Mutations at the interface of a minibinder with a thiol-disulfide isomerase

The target was a thiol-disulfide isomerase from Candidatus Kinetoplastibacterium, possibly one domain of the full protein.

Target sequence: MLLYPNKDKLLNKEKDCYLILCFCADWCNTCRQYKQKLSILSDQLKRHMFYWIDIEDNYEFIGDEDIINFPTLLVQIDKKTVFYGNIDSNIDHLSMVIKTISIDSNHIKTKLPNVWKMLEL

The binding site comprised a helical face, a neighbouring strand and the adjoining loops. It was contacted by the first and third helices of a 64-residue minibinder.

Starting binder sequence: SEFEEEKAEFLEEFFENFPDLLEKFKEEDSEEAEEKLEEAEDADSEKEFRAVLLEFLMKMFRSN

Predicted complex (target, then binder):
Amino acid sequence: MLLYPNKDKLLNKEKDCYLILCFCADWCNTCRQYKQKLSILSDQLKRHMFYWIDIEDNYEFIGDEDIINFPTLLVQIDKKTVFYGNIDSNIDHLSMVIKTISIDSNHIKTKLPNVWKMLEL
Amino acid sequence: SEFEEEKAEFLEEFFENFPDLLEKFKEEDSEEAEEKLEEAEDADSEKEFRAVLLEFLMKMFRSN
Repeated sequence: MLLYPNKDKLLNKEKDCYLILCFCADWCNTCRQYKQKLSILSDQLKRHMFYWIDIEDNYEFIGDEDIINFPTLLVQIDKKTVFYGNIDSNIDHLSMVIKTISIDSNHIKTKLPNVWKMLEL
Repeated sequence: SEFEEEKAEFLEEFFENFPDLLEKFKEEDSEEAEEKLEEAEDADSEKEFRAVLLEFLMKMFRSN
């Protein structure tokens, strides 16, 4: 199910569980449509944790990053960032990215805060 | 080799399960897309293969 940082704490997960954050804006029509599709995907991929991060309501999750294009996706495995970037709003394209990522994927440096720890609190 | 067969099976399954990707791949400037796919096919490890594919997907799926 699609989770929200203010309502849903991240529970301890296995090391191969993916954490997926979608950065978007609720005032954006593309984001609202994508949210519905993302919710469906999250119900299909129950082993992974999907969070909806609104850039205004949850601005603390952005830190010093400059997120101006929506949707912007962050994927972490074992607290390490393996994907970070803007993609189009076709939900099947996110599914392709998720299928291509692995625990051995290269780590990506970002200006994001420690989102994993923030979600556990 | 076993790894080369695994790469071929992954790509075949990948395009079979994501027909929109195949359509988008045909519509993009094919020279850059072909070069990235060739890099993936030439990869010597699963880690390199997935890294090149992720780079390719980021280029293909960016919102403009």

The target's helix ran through Asp92, His93, Met96, Val97, Lys99 and Thr100, with Phe83 on the strand beside it. Throughout, residues numbered above 80 belong to the target and the rest to the binder. Each round altered the template, meaning the best design up to that point, and was compared with it. All structures were computed, and changes in binding reflect a model's assessment of each interface rather than measurements.

(1) Tyrosines in place of both Phe18 and Leu57 gave a predicted loss of affinity. Both original residues had lain against the target's Met96, and Phe18 also against Asp92 and Ser95. The variant could not be placed reliably, so its contacts were unknown, but hydroxyl-bearing rings may have suited this nonpolar patch poorly.

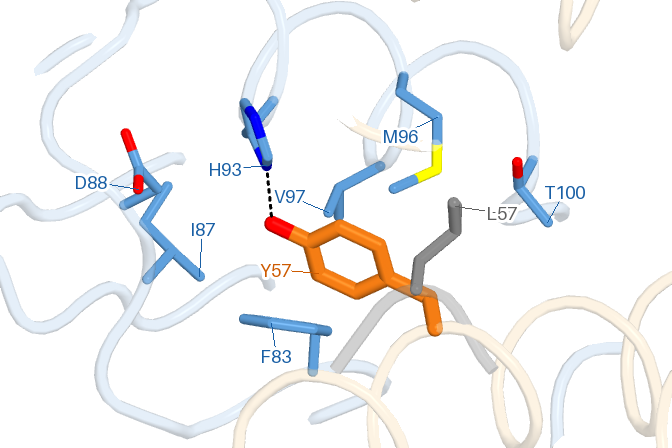
Tyrosine in place of Leu57 near the target's His93, Met96 and Val97, with the old side chain gray, the new one orange and target residues blue. In every panel, a dashed line is a polar contact in that particular model; only those that persist from model to model count as bonds in the text.

(2) With phenylalanine in place of Leu54 and methionine in place of Leu57, the design was much less likely to bind, by the model. Leu54 had rested on the target's Thr100 and Ile101, and Leu57 on Met96. No dependable complex emerged. A rigid ring at position 54 may have been too bulky, although the mutations were not tested separately.

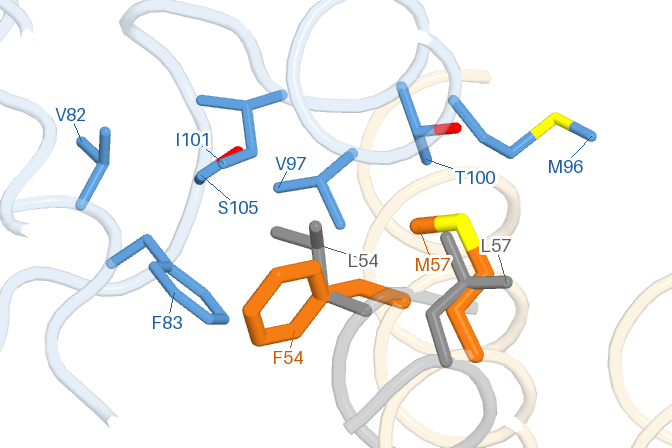
Phenylalanine and methionine in place of Leu54 and Leu57, near the target's Met96, Thr100 and Ile101.

(3) Histidine in place of Leu57, with lysine in place of Ser63, was predicted to destabilize the complex greatly. Ser63 had hydrogen bonded to the target's Asn86 and touched Asp88. The binding geometry became uncertain, and either a polar ring beside Met96 or the loss of the small serine could have been responsible.

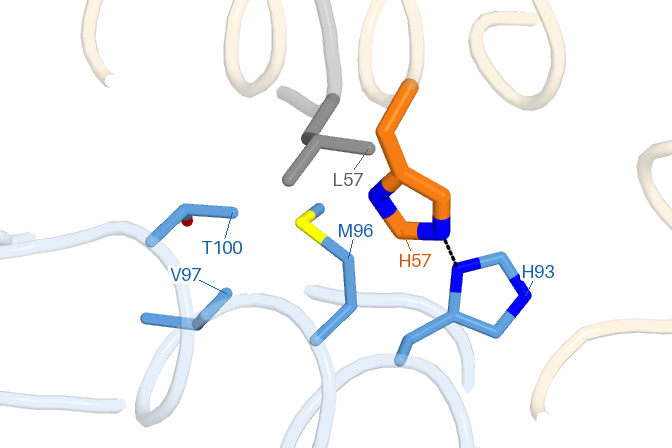
Histidine in place of Leu57, near the target's His93, Met96, Val97 and Thr100.

(4) Predicted affinity was lower with lysine in place of Arg50 and glycine in place of Phe61. Arginine had hydrogen bonded to the target backbone at Lys99 and Thr100, whereas lysine merely leaned on Thr100. Phenylalanine had covered His93 and Met96 and formed a backbone hydrogen bond with Asp88, while glycine only grazed the target. The binder shifted, plausibly because both ends of its third helix had lost their hold.

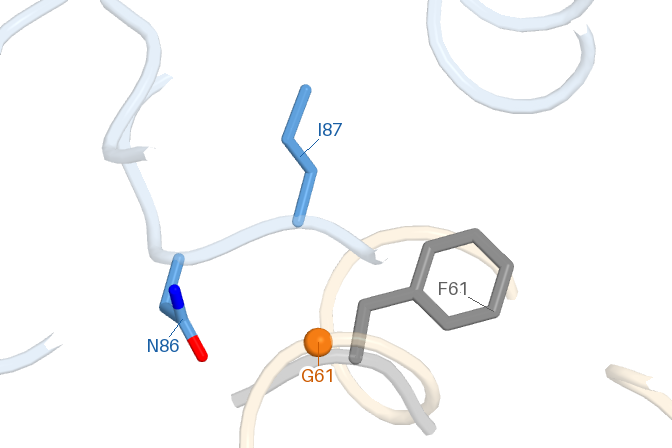
Glycine in place of Phe61, near the target's Asn86 and Ile87, with the old binder superimposed on the new pose.

(5) Glutamate in place of Arg50 and isoleucine in place of Leu53 were expected to make a weaker binder. The model found no convincing arrangement for this variant. Glutamate cannot donate hydrogen bonds to backbone carbonyls as arginine does, and the β-branched isoleucine may have fitted differently against the target's Thr100.

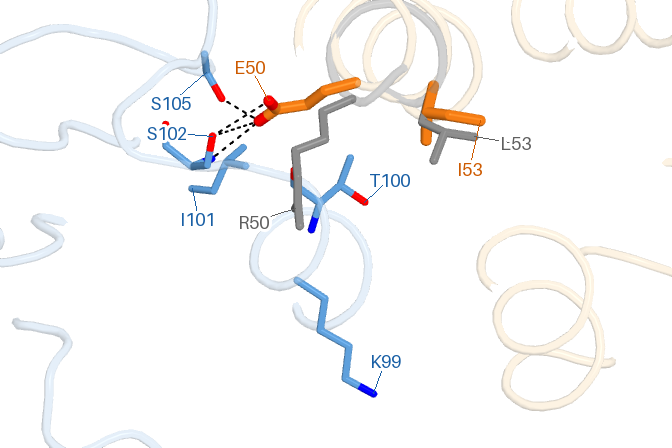
Glutamate and isoleucine in place of Arg50 and Leu53, near the target's Lys99, Thr100 and Ser102.

(6) Methionines in place of both Phe18 and Leu57 brought a predicted gain, and this design became the template. Met18 kept contact with the target's Met96 but exchanged Asp92 and Ser95 for His93, while Met57 reached beyond Met96 to Val97 and Thr100. Phe10 joined the interface, and the binder's Asp20 no longer lay near the like-charged Asp92. Flexible nonpolar chains probably followed the helical surface more closely. The presence of Met57 here also made Phe54 the likelier culprit in round 2.

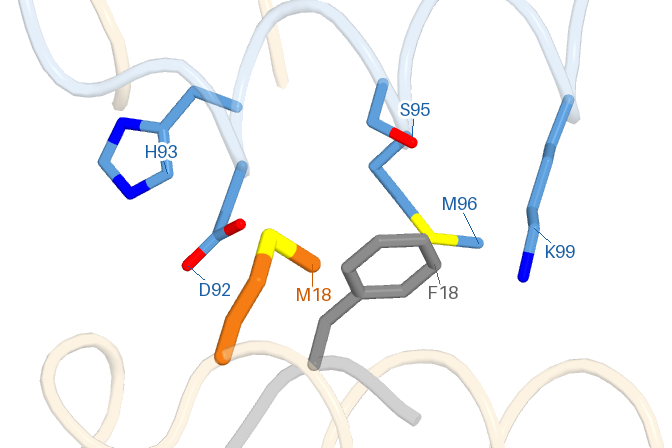
Methionine in place of Phe18, near the target's Asp92, His93, Ser95 and Met96.

(7) Aspartate in place of Phe61, with lysine in place of Arg62, lowered predicted affinity. Asp61 touched the target's Ile87 and hydrogen bonded to His93, but lost the ring's packing against His93 and Val97 and the backbone bond to Asp88. The binder's Asp20 also came near the negative Asp88. Position 62 made little contact in either form, so losing the ring was the more probable cause.

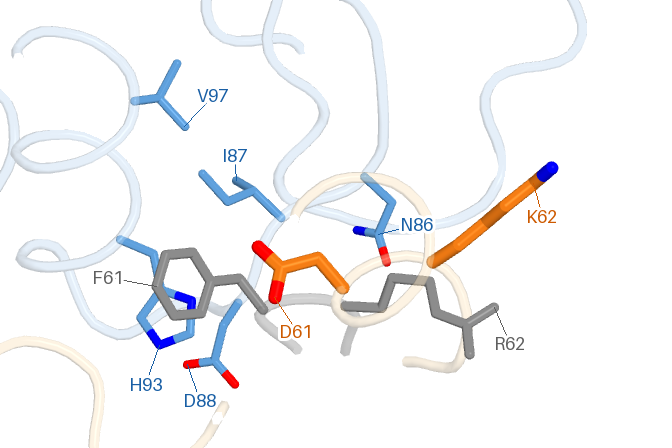
Aspartate and lysine in place of Phe61 and Arg62, near the target's Ile87, Asp88, His93 and Val97.

(8) Threonine in place of Glu13 left predicted affinity essentially unchanged, and the template was retained. Glutamate had formed a salt bridge with the target's Lys99, whereas threonine made no lasting contact. That ion pair apparently contributed little, as is common where water competes for both charges.

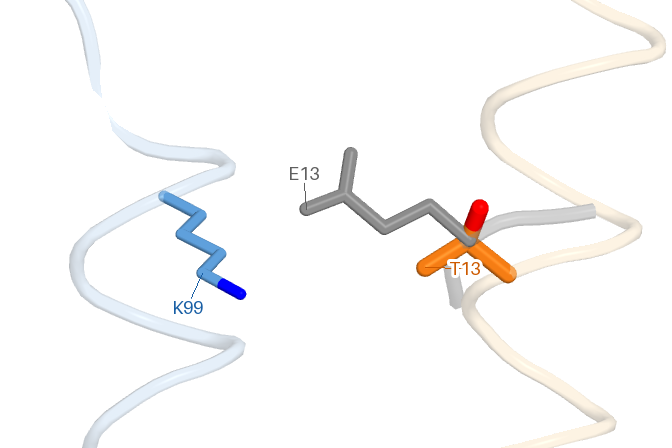
Threonine in place of Glu13, near the target's Lys99.

(9) With tyrosine in place of Met58, the design was about as likely to bind, by the model, and was not adopted. Tyrosine preserved the contact with the target's Phe83, extended to Tyr84 and hydrogen bonded to its backbone. The strand thus had room for a ring, but the contacts did not explain the absence of a gain.

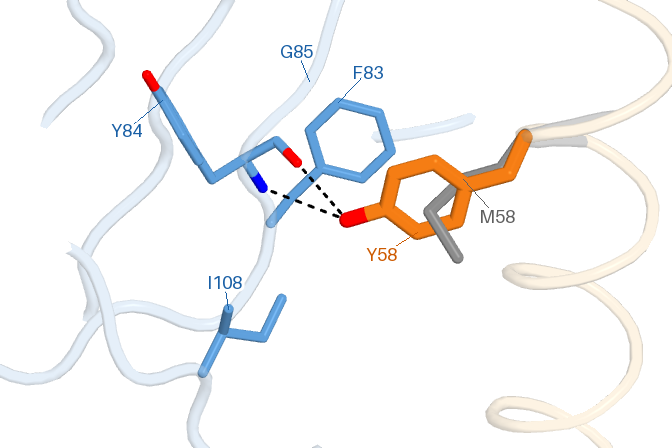
Tyrosine in place of Met58, near the target's Phe83 and Tyr84.

(10) Glutamine in place of Arg50 and methionine in place of Leu54 were predicted to destabilize the complex. Gln50 hydrogen bonded to the target's Ser102 instead of the backbone of Lys99 and Thr100. Met54 kept leucine's contacts with Thr100 and Ile101 and added Phe83. Since that packing survived, the missing arginine bonds offered the simpler explanation.

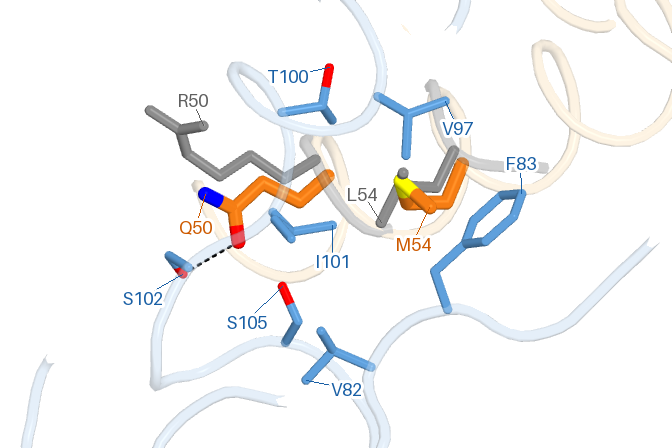
Methionine and glutamine in place of Leu54 and Arg50, near the target's Phe83, Thr100, Ile101 and Ser102.

(11) Tyrosine in place of Phe14 produced no appreciable predicted gain or loss, and phenylalanine stayed. Either ring lay against the target's Met96. The added hydroxyl found no partner on the target and seemed simply to be tolerated.

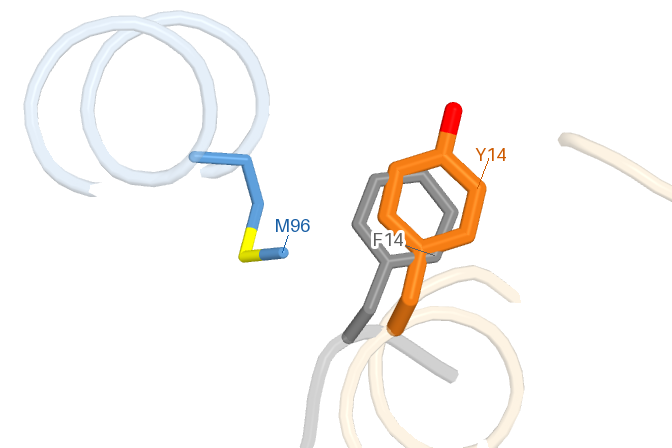
Tyrosine in place of Phe14, near the target's Met96.

(12) Glutamine in place of Arg50, now with threonine in place of Leu54, caused a large predicted loss. The binder no longer settled into a well-defined position. This variant differed from that of round 10 only at position 54, so the further decline pointed to threonine, which was probably too short and polar to cover the target's Thr100 and Ile101.

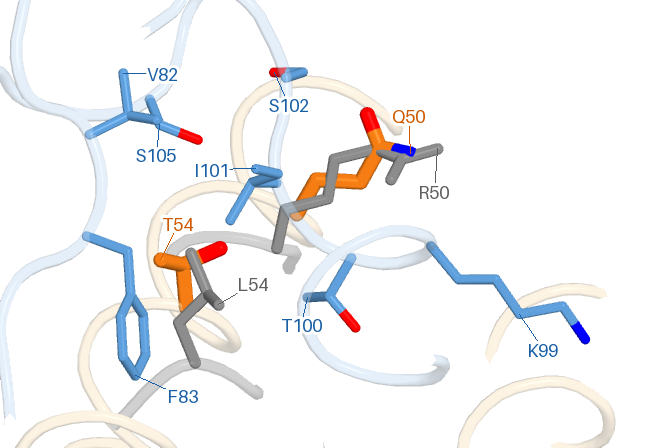
Threonine and glutamine in place of Leu54 and Arg50, near the target's Lys99, Thr100 and Ile101.

(13) Isoleucine in place of Asn17 was expected to make a much stronger binder, and it was carried into the template. Asparagine had scarcely reached the target's Asp92. Isoleucine packed against Asp92 and Met96, and its backbone hydrogen bonded to His93. Leu21 also met His93, and Phe61 met Asp88. This lone mutation apparently turned an underused polar position into an extension of the nonpolar face around Met96.

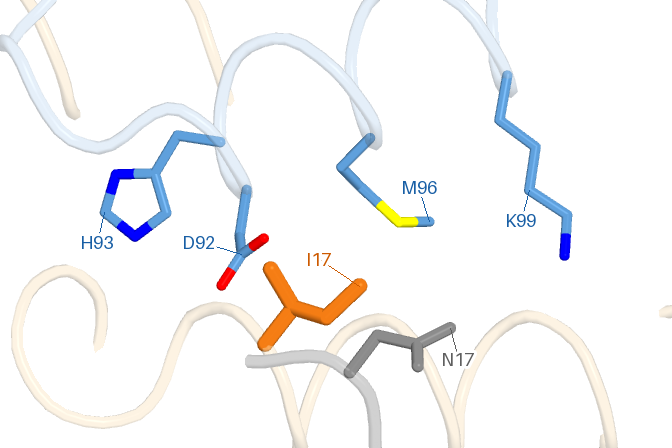
Isoleucine in place of Asn17, near the target's Asp92, His93 and Met96.

(14) Predicted affinity was higher with methionine in place of Phe10 and aspartate in place of Glu13, and both entered the template. Met10 stayed on the target's Lys99 and Thr100 but left Met96, which Asp13 now touched while preserving the salt bridge to Lys99. Leu53 gained contact with Thr100 and Arg50 with Ser102, although Ile17 lost its hydrogen bond. The helices may have seated more snugly, but neither mutation could be credited alone.

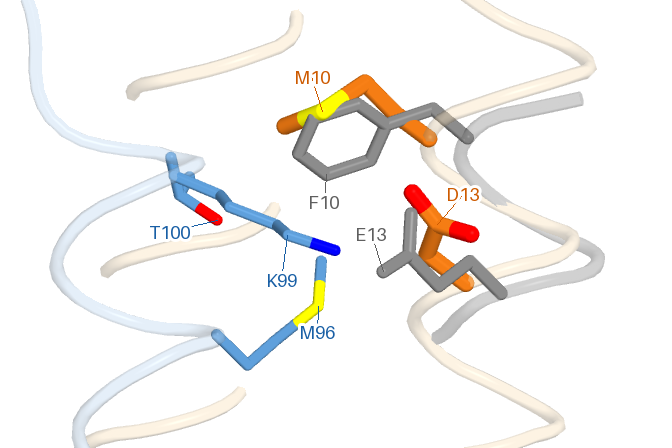
Methionine and aspartate in place of Phe10 and Glu13, near the target's Met96, Lys99 and Thr100.

(15) Glutamate in place of Asp13, with valine in place of Ile17, made little difference to predicted binding, so the template stood. Glu13 maintained the salt bridge and lay against the target's Met96 and Lys99. The shorter Val17 held Asp92 and His93 but lost Met96, as did Phe14. Either acid and either branched nonpolar residue appeared acceptable, unless opposing effects had cancelled.

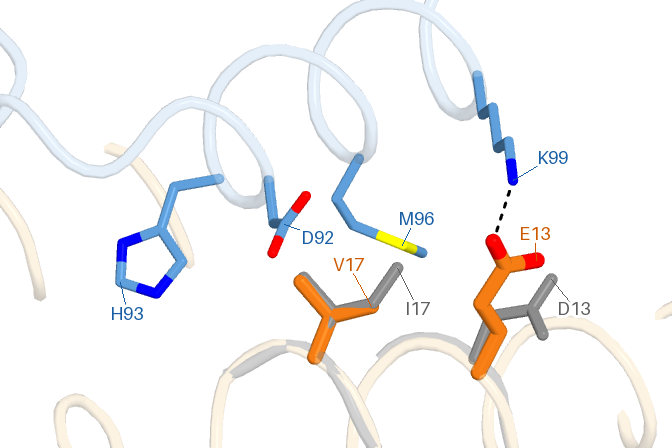
Valine and glutamate in place of Ile17 and Asp13, near the target's Asp92, His93, Met96 and Lys99.

(16) Aspartate in place of Ile17 and valine in place of Phe61 were predicted to destabilize the complex severely. Asp17 touched only the target's Met96, giving up Asp92 and His93, and its charge may have been repelled by Asp92. Val61 kept Ile87 and His93 and formed a backbone bond with Asp88, but fell short of Val97. The salt bridge from Asp13 to Lys99 also disappeared.

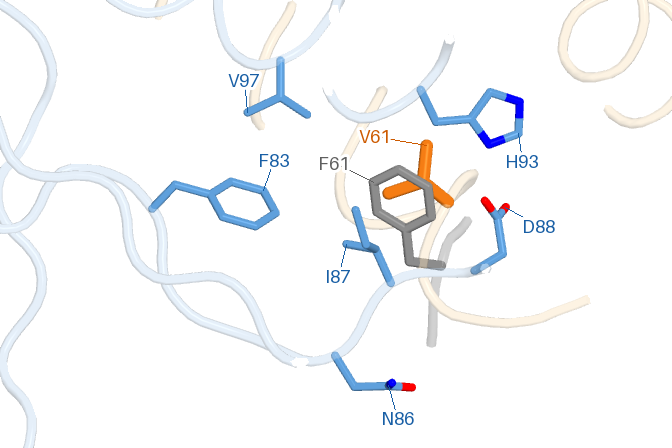
Valine in place of Phe61, near the target's Ile87, Asp88, His93 and Val97.

(17) With leucine in place of Met18 and histidine in place of Met57, the design was expected to be a far weaker binder. Leu18 made no persistent contact where methionine had reached the target's His93 and Met96. His57 kept Met96 and Val97 and exchanged Thr100 for Phe83, putting a polar ring in nonpolar surroundings. A new salt bridge between Lys24 and the target's Asp88 evidently did not compensate.

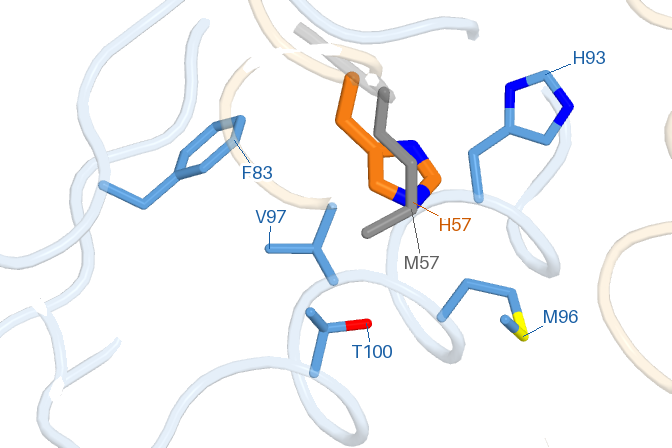
Histidine in place of Met57, near the target's Phe83, Met96, Val97 and Thr100.

The best design was therefore that of round 14, which carried Met10, Asp13, Ile17, Met18 and Met57. Its interface was modelled with confidence, and its predicted affinity was far higher than at the start.

Final binder sequence: SEFEEEKAEMLEDFFEIMPDLLEKFKEEDSEEAEEKLEEAEDADSEKEFRAVLLEFMMKMFRSN

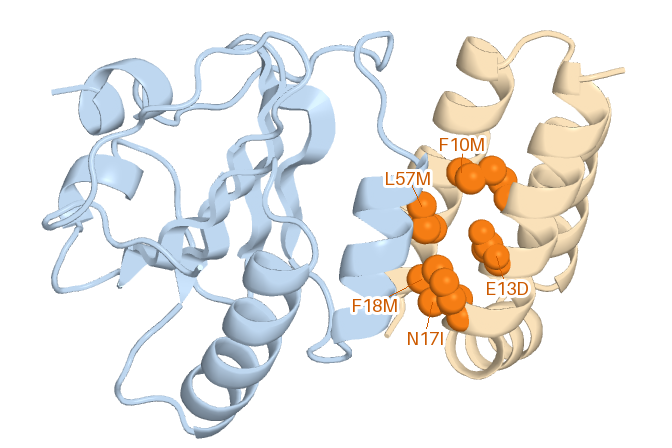
The final complex, with the target pale blue, the binder pale orange and side chains differing from the start as orange spheres.

Overall, the predictions favored nonpolar cover of the target's helix from His93 to Thr100, centred on Met96. On the binder's first helix, this meant a branched nonpolar residue at position 17, methionine at 18 and an aromatic ring at 14, with methionine at 10 and an acid at 13 beside Lys99. On the third helix, they favored arginine at 50 for the backbone of Lys99 and Thr100, leucines at 53 and 54, methionine at 57 and phenylalanine at 61 reaching Ile87, His93 and Val97. Position 58 accepted methionine or tyrosine against Phe83.

The predictions disfavored replacing Arg50, shrinking Phe61, placing an acid at 17, a ring or a small polar residue at 54, or a polar ring at 57, although these lessons came from paired mutations. Additional hydrogen bonds and salt bridges did not by themselves improve predicted binding, and the clearest single gain came from extending the nonpolar surface against the target's helix.